# Side-chain substitutions in a nanobody against vitamin B12-binding protein

The site addressed on the vitamin B12-binding protein of Enterobacterales poses a mixed chemical problem. Its loops present aromatic rings and prolines beside backbone polar groups and charged side chains, so a binder must cover nonpolar surface without stranding groups that need hydrogen bonds. All structures and binding changes here are computed predictions, not measurements.

Target sequence: MDQLASFGIPIFYADAKNIDEIAQSLDALAQYSPHPEQAHQAAASLRQQVDELKTRYASNSPRPVLLQFGTQPLFTSSAATLQSQVLSLCGAENIFADSPVPWPQVSREQVLVRKPQAIVISGNAQQIANVKAFWGPQLDVPVIALEEDWFNRAGPRIMLAAQSLCGQLAEIH

Starting nanobody: QVQLVESGGGLVQAGGSLRLSCAASGFTISKYVIYWYRQAPGKEREWVAAIISFIDRIEYADSVKGRFTISRDNAKNTVYLQMNSLKPEDTAVYYCYVQADDEYWGQGTQVTVSA

Folding the sequences together gives this model.
């Protein structure tokens, strides 16, 4: 799937704001590809994965989740972002979905009053430990780390992040 | 204190180009999200472009995608908006914006695109 990005057409989905735009970019790449059917198959596969996640993880009572980027300063994202859409695939609610600014800086107090039940970061086990230390006893909830290359990029690998996130969130009581 | 100062606006004919600058002080732009917004007469302020340093992303509004380029120079603590293929619809006051511990707006710079 990432072969098409290596043709130097990263602009098509480098700033995609939702997963449908990524699928549309894959379909659009067909006209520039020696293998147009592969581009259409990739777009179809991505759309199918979205439908499967939505069906499997739909919830009438979405879990409140913090998307966390950094600590000092502490950033999050709003409903306008691709990262927030990934939460929605997993039946989760972005606690800052309503922010008028897409990538707001927030305070610890702002997070605590919104009572997230999990924290999602991009990173590894070391960043999990750092985030847990940052919050200390004030916020003791699961911290889920997603691969940076999957979650922070506006490309088809976003679905690997989504699958990982949905599975991990489903294990939380 | 945090301060943002825009410059580079002016009058230009349709199809022309301008480069806006946003000089920042009181914080390090490489640690923050810097936005460009614009406000046309009689309209609400709208988002134009953002540079999101902590995930290495640049995002554009659909109306300017392919024509505008946001960039930064960390040594000068300055963000730029290169505006090409300007249209009369791009006429607005352009603001840079950062949300840190508070919201900070620049004073704005007028861009006027004549037919």
């Amino acid at each position: 799937m990432d072969q098409l990005a290596s043709f130097g057409i990263p602009i098509f989905y480098a700033d995609a704001k939702n997963i449908d735009e990524i699928a549309q970019s894959l379909d659009a790449l067909a006209q520039y590809s020696p293998h147009p059917e592969q581009a259409h198959q990739a777009a179809a596969s991505l759309r199918q994965q979205v439908d499967e996640l939505k069906t499997r993880y739909a919830s009438n009572s979405p879990r409140p989740v913090l998307l966390q980027f950094g600590t000092q300063p502490l950033f999050t994202s709003s409903a306008a972002t691709l990262q927030s859409q990934v939460l929605s695939l997993c039946g989760a609610e972005n606690i800052f979905a309503d922010s008028p600014v897409p990538w707001p800086q927030v305070s610890r107090e702002q997070v605590l009053v919104r009572k997230p039940q999990a924290i999602v970061i991009s990173g590894n086990a070391q960043q999990i430990a750092n985030v847990k230390a940052f919050w200390g006893p004030q916020l003791d909830v699961p911290v889920i780390a997603l691969e940076e290359d999957w979650f922070n990029r506006a490309g088809p690998r976003i679905m690997l992040a989504a699958q990982s996130l949905c599975g991990q969130l489903a294990e939380i009581h | 204190q945090v301060q943002l100062v825009e410059s580079g606006g002016g009058l230009v004919q349709a199809g022309g180009s301008l480069r806006l600058s946003c000089a920042a002080s009181g914080f390090t732009i490489s640690k923050y999200v810097i936005y460009w917004y614009r406000q046309a007469p009689g309209k609400e302020r709208e988002w134009v472009a953002a540079i999101i340093s902590f995930i290495d992303r640049i995002e554009y509004a659909d109306s300017v995608k392919g024509r505008f380029t946001i960039s930064r120079d960390n040594a000068k603590n300055t963000v730029y908006l290169q505006m090409n293929s300007l249209k009369p619809e791009d006429t607005a006051v352009y603001y840079c914006y950062v949300q840190a511990d508070d919201e900070y707006w620049g004073q704005g710079t007028q861009v006027t695109v004549s037919a």

Numbering is sequential along each chain and follows no antibody scheme. Initially, the binder's CDR1 and CDR2 meet target F69, F75 and W103, its CDR3 lies along the target loop from V101 to Q105, and its framework reaches target D15 and K17. Each step modifies the parent sequence, meaning the best design so far.

## Step 1: F54->Y

Computed binding for F54->Y is far weaker than for the parent sequence. F54, in CDR2, rests against target F69, F75 and W103, whereas the variant cannot be placed reliably. Tyrosine adds only a hydroxyl, which may find neither room nor a polar partner among these rings.

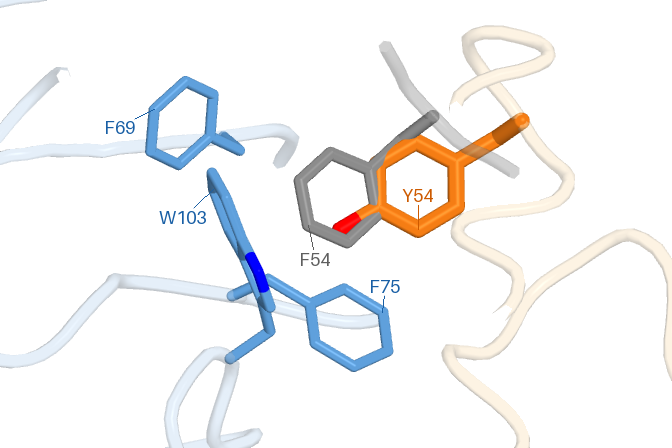
F54->Y overlaid on the parent pose near target F69, F75 and W103, with the old side chain gray, the new one orange and target residues blue. These views use one predicted model apiece and draw its polar contacts as dashes; some don't hold up in repeat predictions, and the text doesn't count them.

## Step 2: I52->F

Modeling suggests that I52->F greatly loosens binding. I52, in CDR2, contacts target W103, and no dependable pose emerges with phenylalanine. A rigid ring may be too bulky here despite being hydrophobic.

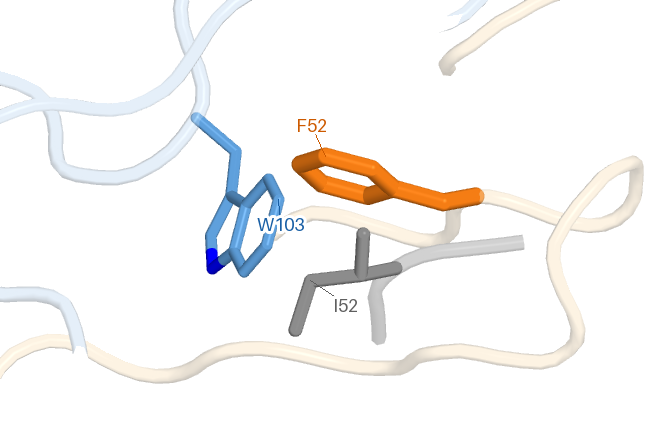
I52->F beside target W103.

## Step 3: Y35->L

The Y35->L variant is predicted to be a much weaker binder than the parent sequence. Y35, in CDR1, lies against target V101 and P102 and hydrogen-bonds to the W103 backbone. The variant's placement is uncertain, plausibly because leucine supplies neither the flat ring nor the hydroxyl.

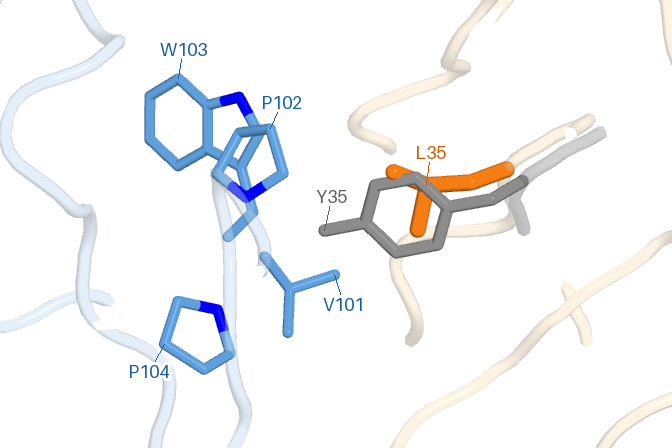
Y35->L beside target V101 through P104.

## Step 4: Y35->I

With Y35->I, the target is expected to be held far more weakly. Isoleucine likewise cannot bond to the backbone of target W103, and the complex is again poorly defined. This suggests that the difficulty goes beyond where the aliphatic chain branches.

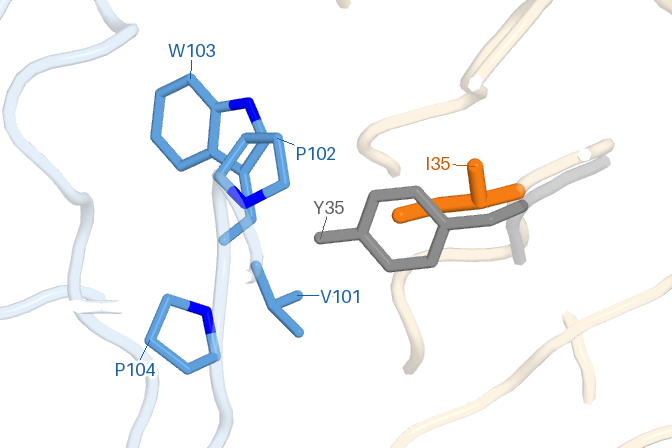
Y35->I beside target V101 through P104.

## Step 5: Y32->F/F54->T/D101->A

Predicted affinity after Y32->F/F54->T/D101->A stands far below that of the parent sequence. Beforehand, binder Y32 covers target P73 and F75, binder F54 meets the aromatic cluster, and the backbone of binder D101 bonds to target Q105. The variant has no credible pose. Losing the F54 ring is a plausible cause, but the substitutions cannot be separated here.

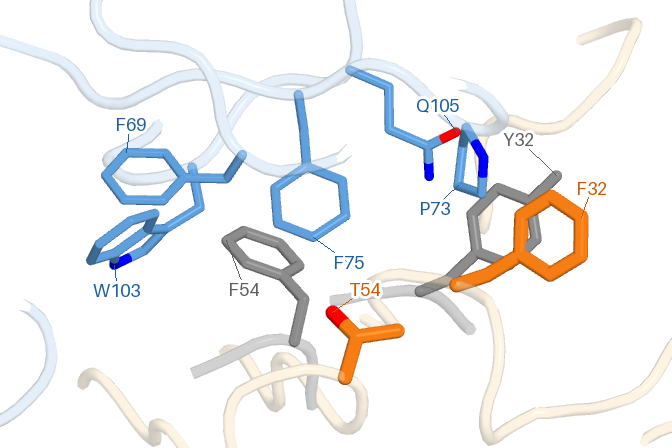
F54->T and Y32->F with target F69, P73, F75, W103 and Q105.

## Step 6: Y35->W

Introducing Y35->W sharply lowers computed affinity. Tryptophan remains aromatic, but it is larger and lacks the hydroxyl suited to the backbone of target W103. No trustworthy pose results, so aromatic character alone seems insufficient.

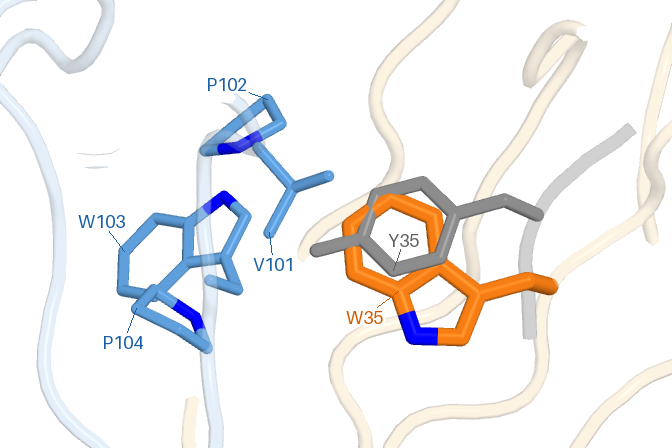
Y35->W beside target V101 through P104.

## Step 7: I52->Y

Computation gives much weaker binding for I52->Y. The isoleucine contact with target W103 gives way to an unresolved arrangement. Together with step 2, this points to limited room for an aromatic side chain.

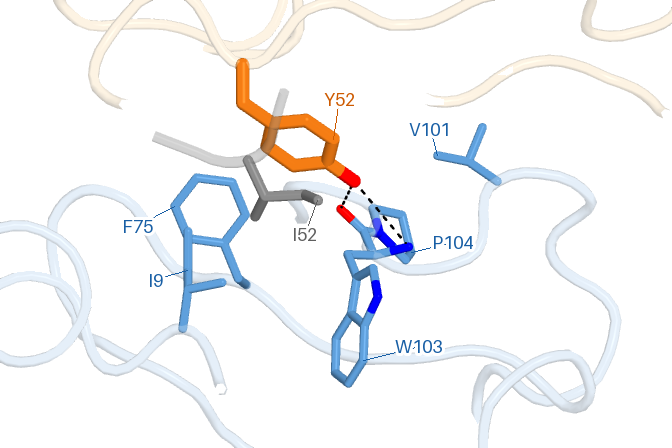
I52->Y with target F75, V101, W103 and P104.

## Step 8: F54->L

The model suggests that F54->L loosens binding considerably. Leucine is nonpolar but offers no flat face to target F69, F75 and W103, and the variant finds no convincing orientation. Shape appears to matter alongside hydrophobicity.

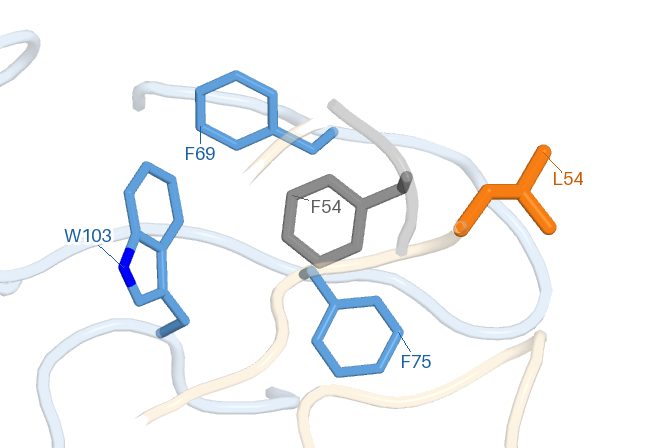
F54->L overlaid on the parent pose near target F69, F75 and W103.

## Step 9: Y32->V/V33->A/R57->E

The Y32->V/V33->A/R57->E variant is modeled as a far weaker binder. In the parent sequence, Y32 and V33 together cover target P73, F75 and W103, while binder R57 bonds to the backbone of target A16. The new contacts cannot be assigned. Shrinking the CDR1 side chains, reversing the CDR2 charge, or both could be responsible.

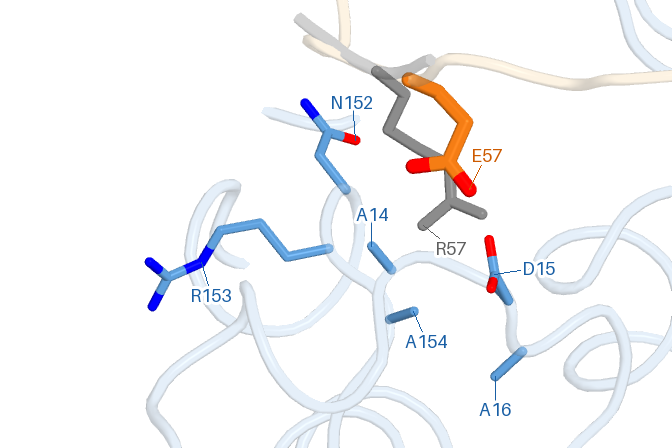
R57->E with target A14 through A16 and N152 through A154.

## Step 10: I52->P/I55->L/E59->L

With I52->P/I55->L/E59->L, the target is predicted to be held more tightly, and this CDR2 variant replaces the starting design as the parent sequence. Binder P52 retains contact with target W103, and binder L55 still meets target F69, W103 and N152. Binder position 59 trades a hydrogen bond to target W103 for nonpolar contact with P102 and W103.

Elsewhere, binder W47 shifts from target K17 to P102, binder K65 gains a bond to the backbone of target D15, and binder Q99 gains contact with target Q105. Fuller nonpolar coverage may explain the gain, although no single substitution can be credited.

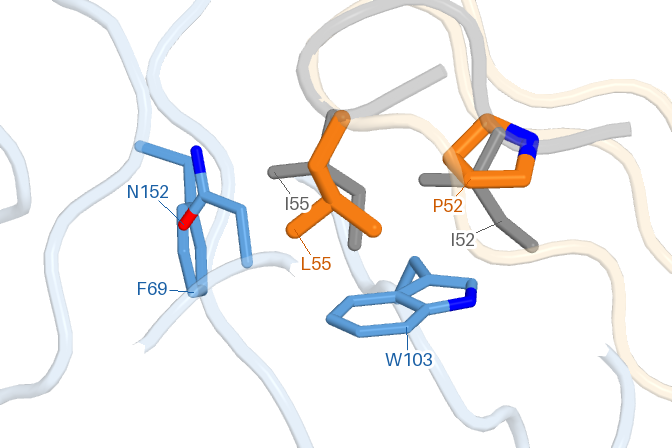
I55->L and I52->P with target F69, W103 and N152.

## Step 11: F54->L/D56->S/L59->A

Computed affinity after F54->L/D56->S/L59->A falls far below that of the new parent sequence. The substitutions remove the ring facing the aromatic cluster, the carboxylate paired with target R153, and most of the side chain covering target P102 and W103. The pose becomes indeterminate. F54->L is already damaging alone in step 8, so the cost of the others is unknown.

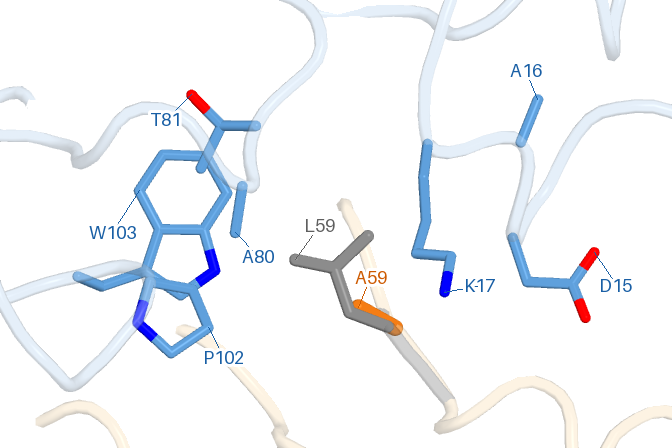
L59->A overlaid on the parent pose near target K17, P102 and W103.

## Step 12: Y35->W/Q99->R/A100->R

Introducing Y35->W/Q99->R/A100->R greatly lowers predicted affinity. In the parent's CDR3, Q99 bonds to the backbone of target Q105 and A100 grazes that residue. The variant has no reliable placement. Long cationic side chains may fit poorly there, but losing the tyrosine bond to target W103 could suffice, as step 6 suggests.

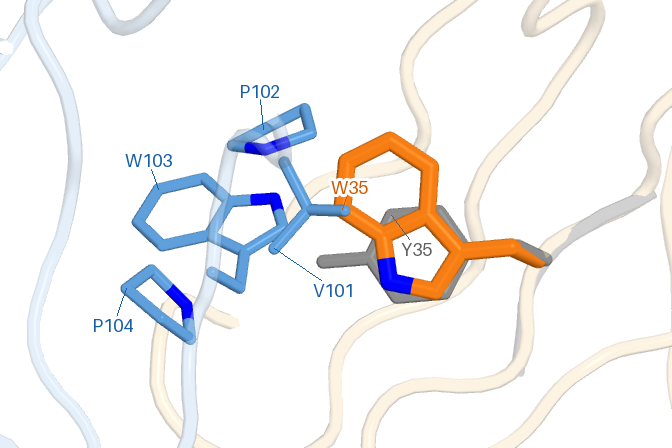
Y35->W overlaid on the parent pose near target V101 through P104.

## Step 13: A50->I

Computed binding for A50->I is tighter, and the substitution is carried forward. A50, in CDR2, scarcely reaches target W103, whereas isoleucine settles against target P102, probably filling spare space. The gain comes even though binder R57 loses contact with target A154 and binder K65 loses its hydrogen bond to target D15 and salt bridge to target E21.

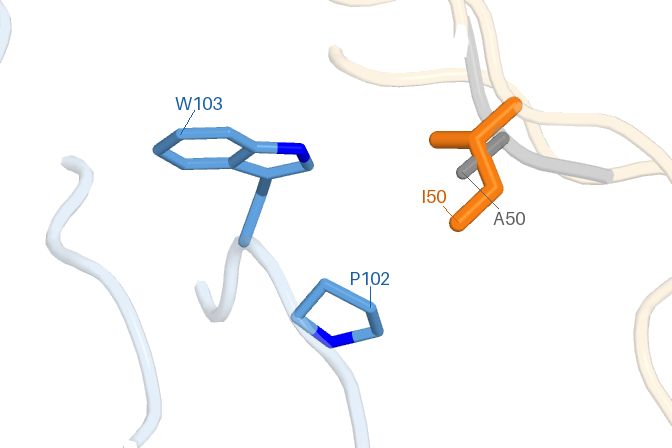
A50->I beside target P102 and W103.

## Step 14: F54->Y/L55->V/L59->F

Modeling indicates that F54->Y/L55->V/L59->F severely loosens binding. In the parent sequence, F54 and L55 share target F69 and W103, and binder L59 lies on target P102. The variant's contacts remain undefined. The hydroxyl disfavored in step 1 may again contribute, leaving the other substitutions' effects uncertain.

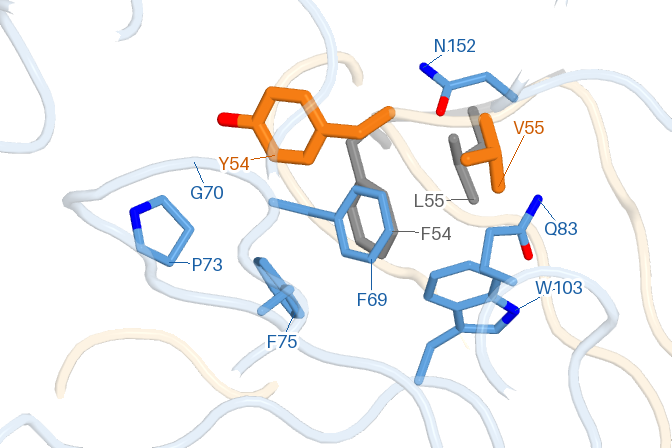
F54->Y and L55->V with target F69, F75, Q83, W103 and N152.

## Step 15: I50->V/F54->W/D101->Q

The I50->V/F54->W/D101->Q variant is predicted to be a much weaker binder. Its W54 still meets target F69, F75 and W103, and its V50 touches target W103 instead of P102. However, binder Y32 loses target F75, and binder L55 loses target F69. In CDR3, positions 99 and 101 lose their hydrogen bonds to target Q105. The larger ring may displace its neighbors, although the loosened CDR3 could matter as much.

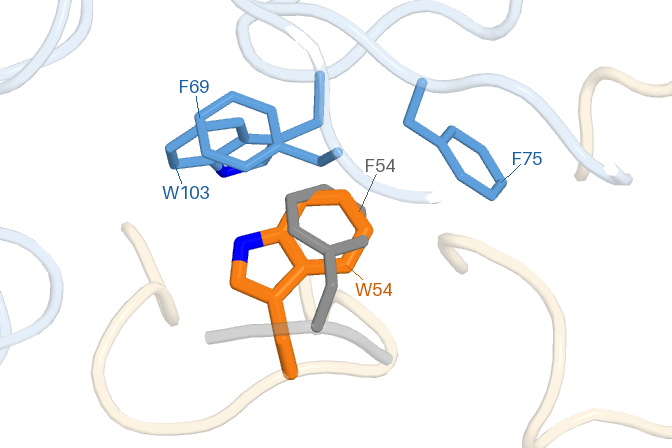
F54->W among target F69, F75 and W103.

## Step 16: R57->L

With R57->L, the target is expected to be held more tightly, and the variant becomes the parent sequence. This CDR2 position gives up hydrogen bonds to the backbone of target A14 and A16 and instead nestles against target W103 and A154. Binder D56 and I58 gain backbone-to-backbone bonds with target N152 and A14, respectively, and D56 also leans on target R153. The compact leucine may let the loop seat closer, with main-chain bonds replacing those of a flexible arginine.

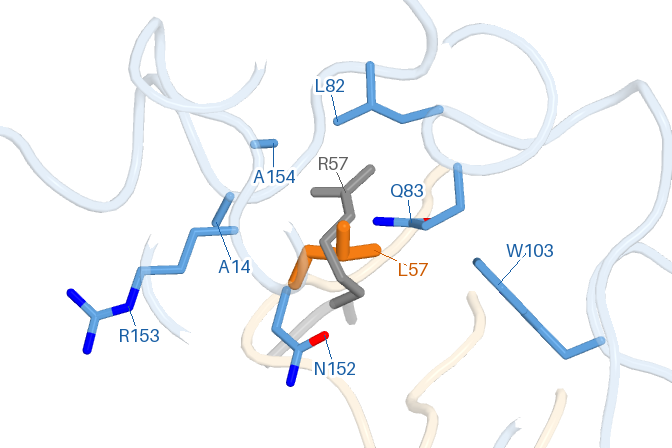
R57->L with target A14, W103, N152, R153 and A154.

## Step 17: F54->T

Modeled affinity after F54->T stands far below that of the parent sequence. Binder F54 now adds a backbone bond to target N152 to its aromatic contacts, while the threonine variant cannot be positioned with confidence. A small polar side chain probably leaves the target's rings uncovered, even with CDR2 remodeled around it.

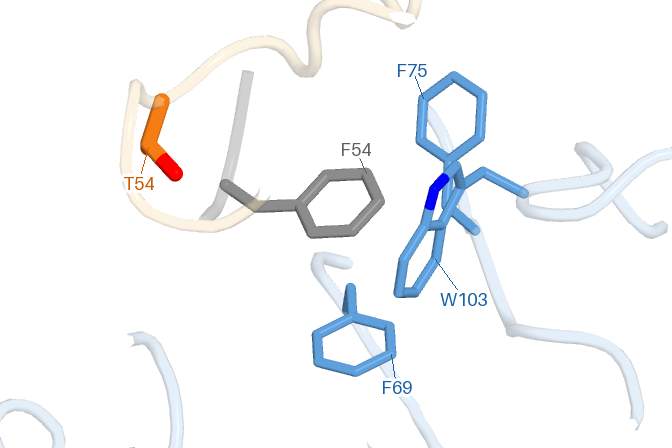
F54->T overlaid on the parent pose near target F69, F75 and W103.

## Step 18: Y97->V

Introducing Y97->V steeply lowers predicted affinity. Y97, in CDR3, only brushes target V101, and valine makes no persistent contact, a difference that hardly explains the outcome. However, binder Q99 and D101 lose hydrogen bonds to target Q105, suggesting that the tyrosine supports the shape of CDR3.

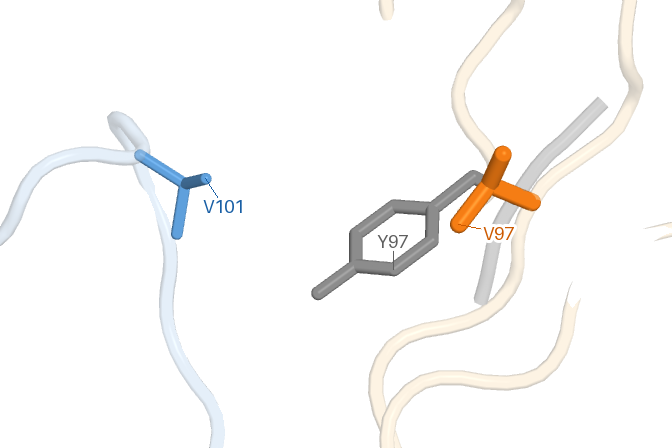
Y97->V beside target V101.

## The resulting design and what the site favors

The best design carries A50->I/I52->P/I55->L/R57->L/E59->L, all in CDR2, and is predicted to bind far more tightly than the starting nanobody.

Final sequence: QVQLVESGGGLVQAGGSLRLSCAASGFTISKYVIYWYRQAPGKEREWVAIIPSFLDLILYADSVKGRFTISRDNAKNTVYLQMNSLKPEDTAVYYCYVQADDEYWGQGTQVTVSA

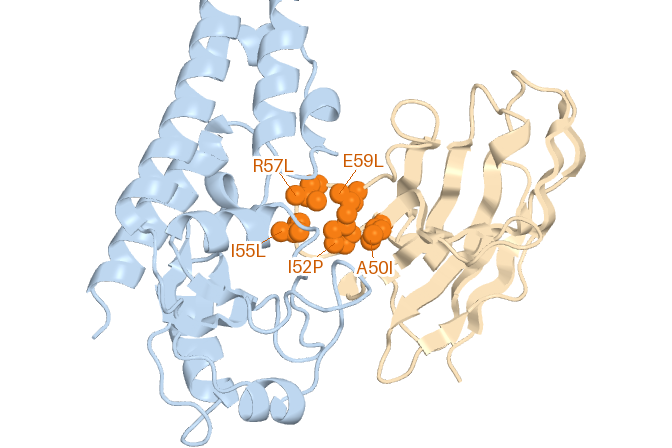
The whole final complex, with the target pale blue, the binder pale orange and side chains that differ from the start as orange spheres.

The predictions favor a binder anchored by F54, facing target F69, F75 and W103, and by Y35, bonding to the backbone of target W103. Every replacement tried at either position is strongly disfavored. Around these anchors, they favor aliphatic coverage of target P102 and W103 by binder I50, L55, L57 and L59, with a compact residue at position 52. I50 and L57 have individual support, whereas P52, L55 and L59 are supported only as a group.

At the polar rim, the favored design pairs binder D56 with target R153, the CDR2 backbone with target A14 and N152, and binder Q99 and D101 with target Q105. The predictions argue against aromatic side chains at binder position 52, against even conservative changes to the anchors, and against trimming binder Y97 merely because it makes little direct contact.